A phenylalanine marks one end of a helical binding site on V-type proton ATPase subunit E from Senegalia massiliensis, where leucines and isoleucines lie among charged side chains. The binder is a 94-residue miniprotein.

Target sequence, possibly one domain of the protein: MITIEEKLNLFSKHVFEEIRGTSEEKIRKIEQHNKEQMDAHRYKIEQEKKSYAEEVIKKEKEKNDKQVSQKKGQIKKEIMLEKNRLFNKLIEDIENKLTIFITTNKYKNYLRNIVENGLKEMSNKNNIEVKISKYDMKNNKEDIKTIILDNGFKNINILESGEDIIGGMILFDKSNRAILDLSLLDKLEQNKEYIGKMLYEALREGEESEK

Starting binder: MLSEKEKARIAAVYAILLSLAVYNLTNGGGKPIELTDEMFEEAKEILLNDDEFFEEVLENLAKVAKKLMSEEEVKEFLEEFKKAREKEKKEKKK

Folding the sequences together gives this model.
């Protein structure tokens, strides 16, 4: 019996194996070509010109080795550039999905949760500056104000953030000069490196055929 | 030029990561969740039991796959993905 877990594993494994196999195939083709060329040169050797033929073969091998090394470097560079482009697109697509998320009813529950859980970390609940997105300033300001006040805060000042934080909020305690960043932008930034690592590792398996 | 298998692989990796990242960023009340083997196992359980998450993964997969393969290939790929999920749901109940 194959579970969906096993099918997802097979699905993920297949995707990883395709990339690894492709890189390995390119390297093998280059190396096979170089070997065939060496064999052809050997059959041209005559007794009288063995030392000359050996020198020619040596130079041809050195040339082929250099060409293989240069191709490997070029392929690695091209692969890295494509990985970076795919990563940037993935981050952009995540941001777009988050922009849609803040317009949903689920987002209102999200706001309640981050305030309740995040605000436990603040000892001073008075004279707090709250920065929110332009969208939230227009659409969710009163809900946000209510949530914060219900958590024991006093004298809050809600401002529009100068930078696009997507959603969530940034809290500034003026008295202690402490910042609590509960924005979706910050959560994305905290995960960005990990998302990139997972993407690159998933794509790198096609390249692990080397030593 | 990428082969059809390579395109399918890239589409699947991309769609899963996109869906999982959005799920982690929007379902927590606080801390980011690291993408680990346990998280991948969790994603598989969510994929089986949460129709809304499954539809989101399917939507993301369709969008990515359209950039990499023909509409006919995308249609076949999505149907295979749906069939695999339904088969797994049946087998898990046993």
């Amino acid at each position: 019996m194959i579970t969906i877990e096993e099918k997802l594993n097979l699905f993920s494994k297949h995707v990883f194996e395709e990339i690894r196999g492709t890189s390995e195939e390119k390297i093998r083709k280059i190396e096979q070509h170089n070997k065939e060329q060496m064999d052809a040169h050997r059959y041209k050797i005559e007794q009288e010109k063995k030392s000359y033929a050996e020198e020619v073969i040596k130079k041809e091998k050195e040339k082929n080795d250099k060409q293989v090394s240069q191709k490997k470097g070029q392929i690695k560079k091209e692969i890295m550039l494509e990985k970076n482009r795919l990563f940037n697109k993935l981050i952009e697509d995540i941001e777009n999905k988050l922009t849609i998320f803040i317009t949903t009813n689920k987002y209102k529950n999200y706001l309640r949760n981050i305030v309740e859980n995040g605000l436990k970390e603040m000892s001073n609940k008075n004279n707090i500056e709250v920065k929110i997105s332009k969208y939230d300033m227009k659409n969710n300001k009163e809900d946000i104000k209510t949530i914060i006040l219900d958590n024991g805060f006093k004298n809050i000042n809600i401002l529009e953030s100068g930078e696009d934080i997507i959603g969530g909020m940034i809290l500034f305690d003026k008295s202690n000069r402490a910042i609590l960043d509960l924005s979706l932008l910050d959560k994305l930034e905290q995960n960005k490196e990990y998302i990139g690592k997972m993407l690159y590792e998933a794509l790198r398996e096609g390249e692990e055929s080397e030593k | 030029m990428l082969s059809e298998k390579e395109k399918a692989r890239i589409a699947a990796v991309y769609a899963i990561l996109l869906s999982l990242a959005v799920y982690n960023l929007t379902n927590g009340g606080g801390k980011p969740i690291e993408l680990t083997d346990e998280m991948f196992e969790e994603a598989k359980e969510i994929l089986l039991n949460d129709d809304e998450f499954f539809e989101e993964v399917l939507e993301n997969l369709a969008k990515v796959a359209k950039k990499l393969m023909s509409e006919e290939e995308v249609k076949e790929f999505l149907e295979e993905f749906k069939k695999a999920r339904e088969k797994e749901k049946k087998e898990k109940k046993k």

Nothing here comes from a binding experiment: every structure and every effect is a prediction. The binder's first helix lies along the site, with a loop and a third helix adding contacts. Each step makes one replacement in the baseline, the best design so far.

Q: What does Gly28→Asp do in the loop after the binder's first helix?

A: It is predicted to be neutral, and the baseline stays. Glycine only grazes target Tyr110 and Lys187, whereas aspartate rests against Asn113. The binder shifts and its Leu17 leaves target Leu90, so gain and loss may cancel.

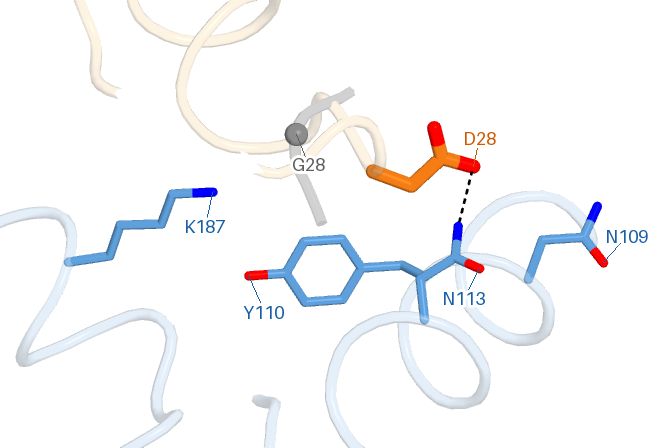
Gly28→Asp near target Tyr110, Asn113 and Lys187, with the old residue gray, the new one orange and target residues blue. Here and below, any dashes link polar atoms that lie close in one sampled model; a bond that most other predictions lack is treated as absent in the text.

Q: How does the charge reversal Glu6→Lys fare in the binder's first helix?

A: Predicted affinity is about the same, so it is not kept. Glutamate has no stable partner, while lysine forms a salt bridge with target Glu207 and both packs against and hydrogen-bonds to Glu210. Such contacts near the target's chain end may be too exposed to add much.

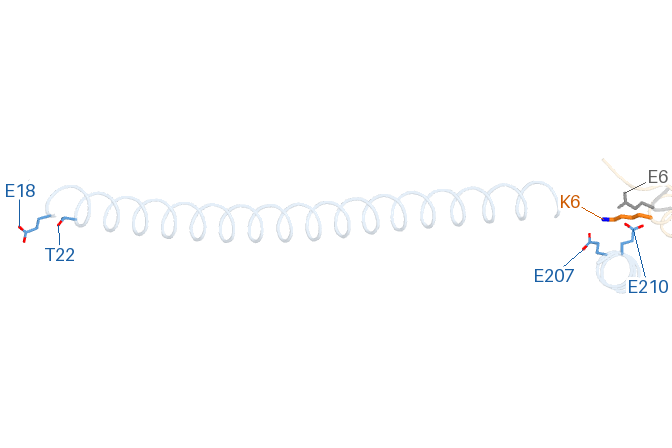
Glu6→Lys with target Glu207 and Glu210.

Q: What comes of Arg9→Ile, one turn along the same helix?

A: The variant scores level with the baseline and is set aside. Arginine hydrogen-bonds to the backbone of target Ala202. Isoleucine cannot, and in a shifted pose it merely brushes Gly206 and Glu210. That hydrogen bond appears dispensable.

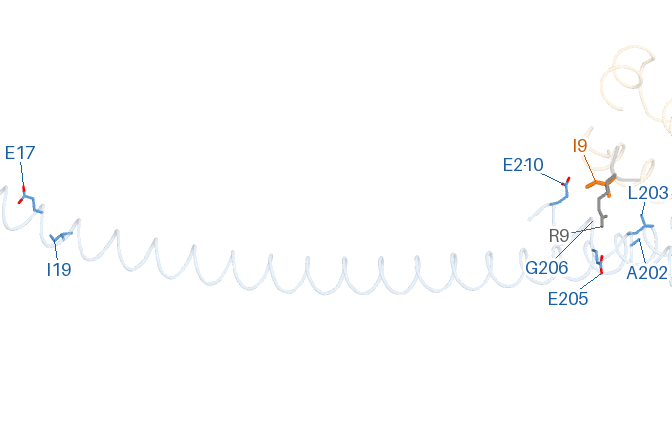
Arg9→Ile with target Ala202, Gly206 and Glu210.

Q: What is the effect of Phe77→Leu in the binder's fourth helix?

A: Predicted affinity is higher, and this becomes the baseline. Neither side chain makes lasting contact with the target, so the interface offers no explanation. Leucine may suit the binder's own helical packing better.

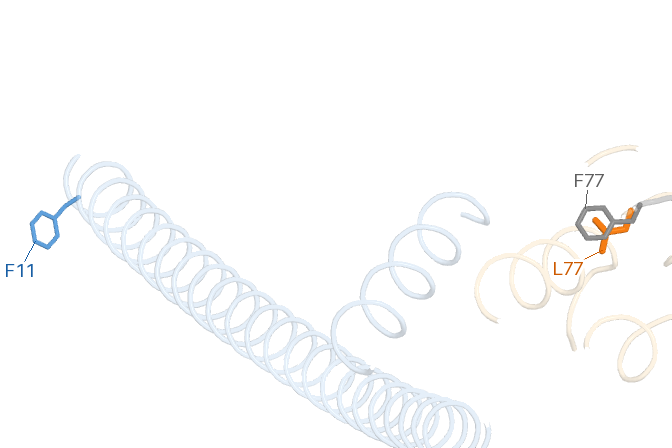
Phe77→Leu with target Phe11.

Q: With Leu77 in place, how does Gly28→Asp fare in the binder's loop?

A: It is again predicted to be neutral and is dropped. Glycine and aspartate both just skim target Lys187, so the opposite charges form no salt bridge. One does appear between binder Glu56 and target Lys97, without evident benefit.

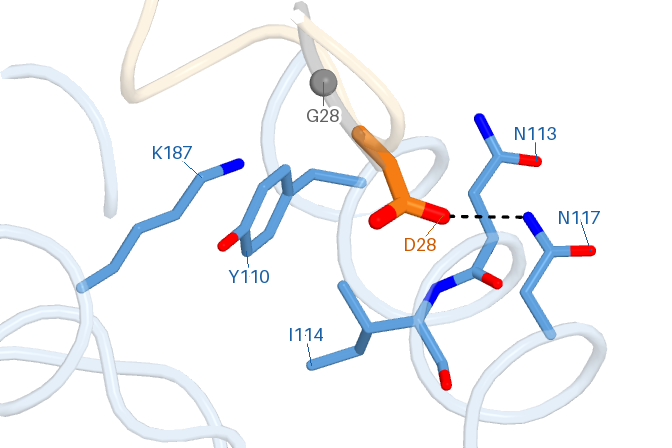
Gly28→Asp with target Tyr110, Asn113 and Lys187.

Q: What follows from Phe40→Trp in the binder's second helix?

A: This replacement is predicted to be beneficial and joins Leu77 in the baseline. Both rings pack against target Met198, and the broader indole may cover the flexible, nonpolar methionine more fully. Binder Glu6 also settles against target Glu210, and binder Glu56 pairs with Lys97, though that salt bridge brought no gain in the previous step.

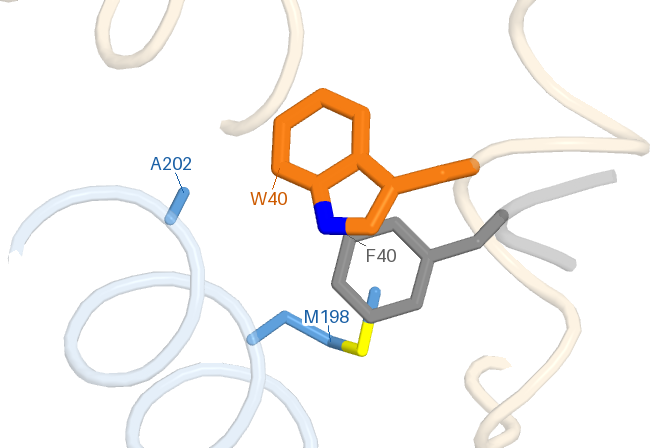
Phe40→Trp with target Met198 and Ala202.

Q: How does the neighbouring binder position respond to Met39→Gln?

A: Predicted affinity is lower, so methionine stays. It lies against target Met198, while the similarly sized but polar glutamine finds no steady partner. Lost nonpolar contact is the likely cost. Binder Lys5 gains a salt bridge to target Glu210 as Glu6 moves toward Glu207, but this does not compensate.

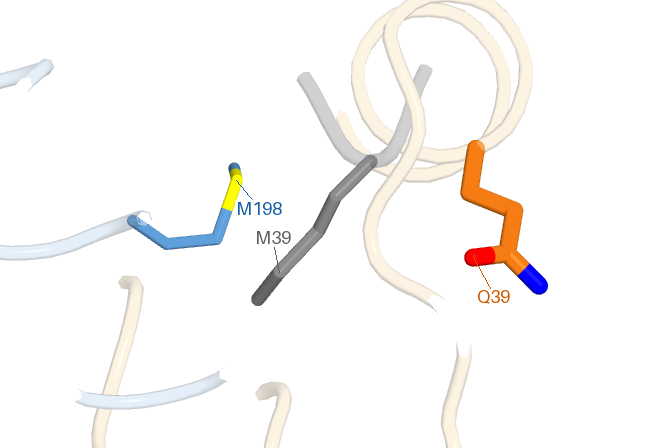
Met39→Gln with target Met198.

Q: What does Glu6→Lys do in a binder carrying Leu77 and Trp40?

A: It scores below the baseline and is discarded. Glutamate now packs against target Glu210 despite their like charges. Lysine might seem the better match, but it holds no contact, and binder Met39 loses target Met198. Taken with the earlier neutral result, this suggests that charge matching here is unreliable and depends on the rest of the design.

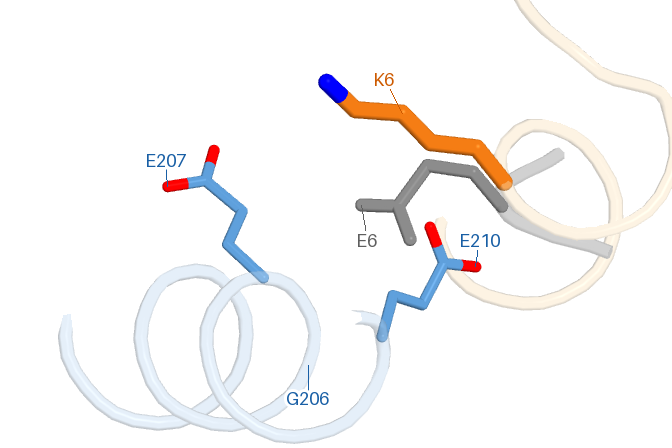
Glu6→Lys with target Gly206, Glu207 and Glu210.

Q: What happens with Tyr14→Lys, midway along the binder's first helix?

A: Predicted affinity is far lower, and tyrosine is retained. It packs against target Leu86, Lys89 and Leu90, and hydrogen-bonds to Asp93 and the backbone of Lys89 and Leu90. Lysine keeps only Leu86, and the binder's Glu6 and Glu56 lose their partners too. A ring with a polar tip seems to suit this mixed surface much better than a flexible charged chain.

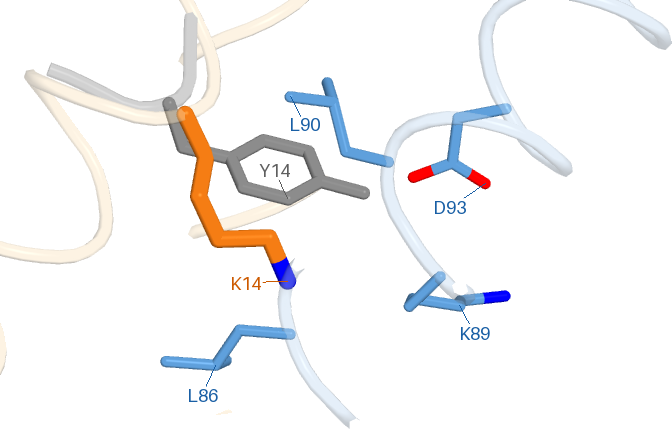
Tyr14→Lys with target Leu86, Lys89, Leu90 and Asp93.

Q: And Leu25→Lys, near the end of that binder helix?

A: This is predicted to be strongly deleterious and is not adopted. Leucine nestles against target Leu98, Lys187 and Leu188, with its backbone hydrogen-bonded to Lys187. The lysine variant cannot be placed reliably, so its contacts are unknown. Burying a positive charge among leucines, beside another lysine, is a plausible cause.

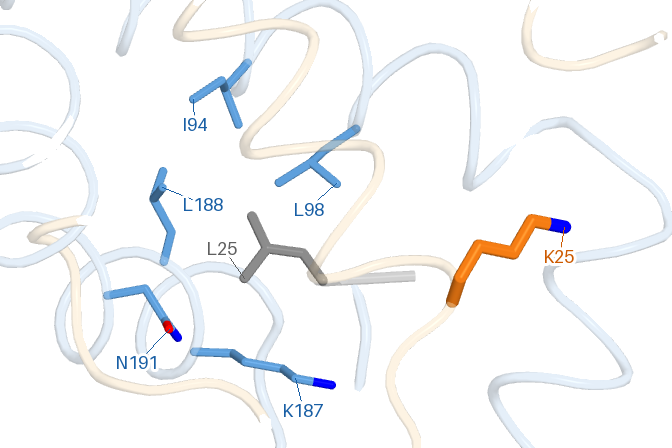
Leu25→Lys, with the variant laid onto the earlier design's pose beside target Leu98, Lys187 and Leu188.

Q: What does Thr26→His do at the next binder position?

A: It scores above the baseline and is carried forward with Leu77 and Trp40. Like threonine, histidine packs against target Phe101, and its backbone now hydrogen-bonds to Lys106. The binder repositions: its Leu2, Arg9 and Ile10 gain packing against target Leu203, Ala202 and Leu86, respectively, while its Glu6, Val22 and Leu25 leave Glu210, Ile94 and Leu98. The flat ring may fit Phe101 in a way that seats the whole helix better.

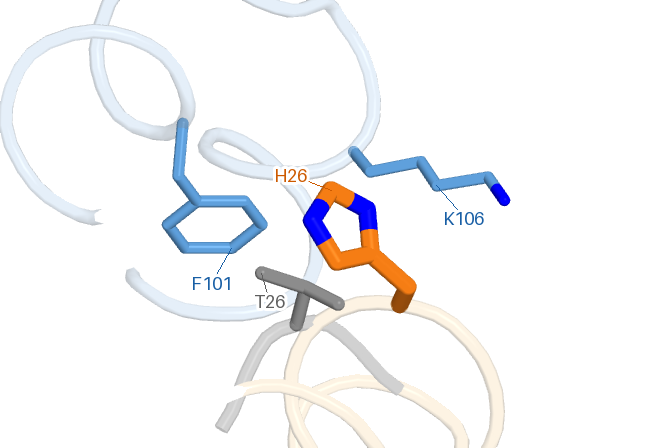
Thr26→His with target Phe101 and Lys106, the old binder laid onto the new pose.

Q: How does Ile10→Lys fare in the binder's first helix?

A: Predicted affinity is much lower, and the baseline stands. Isoleucine sits among target Leu86, Leu199, Ala202 and Leu203, whereas lysine reaches only Leu203. The pose changes, costing packing by binder Leu2, Arg9 and Val13, and new contacts from binder Leu25 and Glu52 do not make up for it. This nonpolar cluster probably tolerates a charge poorly.

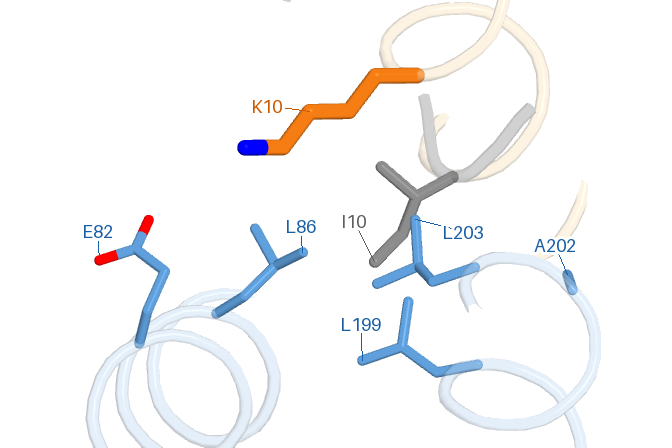
Ile10→Lys with target Leu86, Leu199, Ala202 and Leu203.

Q: What about Thr36→Lys, in the loop before the binder's second helix?

A: The predicted effect is neutral, so threonine remains. Its backbone hydrogen-bonds to target Tyr194, which lysine scarcely touches. This contact appears to matter little.

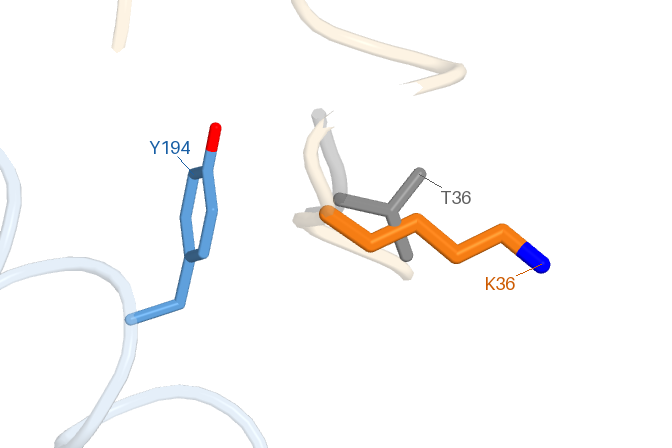
Thr36→Lys with target Tyr194.

Q: What is the result of Leu35→Ser in the same binder loop?

A: The variant scores below the baseline and is left behind. Leucine packs against target Asn191, Tyr194 and Ile195, and its backbone hydrogen-bonds to Asn191. Small, polar serine keeps none of this. The binder shifts, gaining packing at its Ala21 and Leu25 but losing some at Leu2, Arg9 and Ile10. Leucine probably anchors the loop.

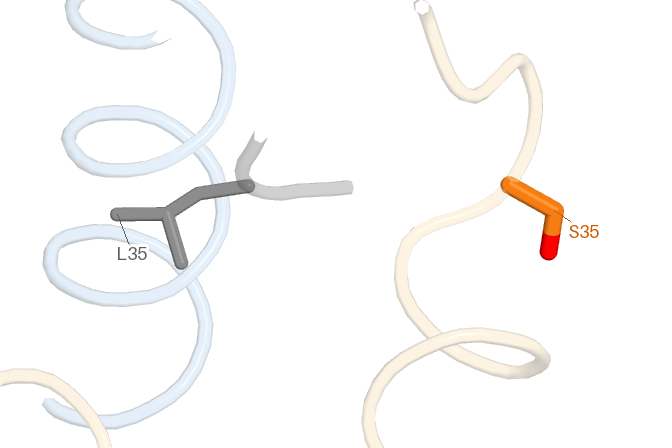
Leu35→Ser, with the old binder laid onto the new pose and no target residue near enough to draw.

Q: What does His26→Val do at the end of the binder's first helix?

A: It is predicted to be strongly deleterious, so histidine stays. Valine still meets target Phe101, but the backbone hydrogen bond to Lys106 disappears. The binder moves, giving up the packing gained by its Leu2, Arg9 and Ile10 while adding some at Val22 and Leu25. Valine and threonine both branch close to the backbone and both score below histidine, suggesting that shape matters more here than hydrophobicity.

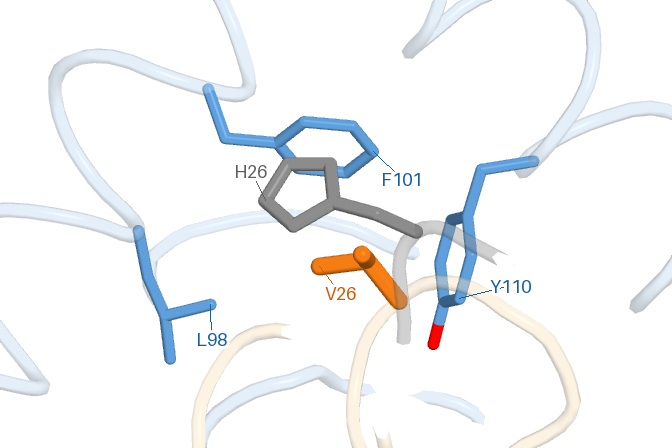
His26→Val with target Leu98, Phe101 and Tyr110, the old binder laid onto the new pose.

The best design overall combines Phe77→Leu, Phe40→Trp and Thr26→His. It scores far above the starting binder, and its interface is predicted with confidence.

Final binder: MLSEKEKARIAAVYAILLSLAVYNLHNGGGKPIELTDEMWEEAKEILLNDDEFFEEVLENLAKVAKKLMSEEEVKELLEEFKKAREKEKKEKKK

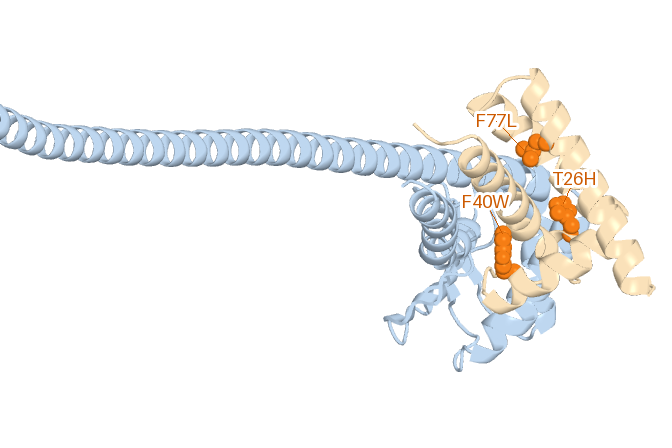
The final complex, with the target pale blue, the binder pale orange and side chains that differ from the start as orange spheres.

The predictions favor a binder whose first helix lays a mostly nonpolar face along this target. That means a hydrophobic side chain such as Ile10 among target Leu86, Leu199, Ala202 and Leu203, and an aromatic with a polar tip, Tyr14, across target Lys89, Leu90 and Asp93. At the far end they favor Leu25, which finally rests on target Phe101 and Tyr110, and the His26 ring against Phe101. Binder Val13, Leu17, Leu18 and Ile33 add packing but are untested.

Beside the helix, the predictions favor leucine at binder position 35 against target Tyr194 and Ile195, and tryptophan at 40 near Met198. Methionine is preferred to glutamine at 39, although its contact is not steady in the final pose. Leucine at 77 helps from outside the interface.

They disfavor lysine at binder positions 10, 14 and 25, serine at 35 and valine at 26. Adding or reversing charge at the rim, at positions 6, 28 and 36, brings no predicted gain.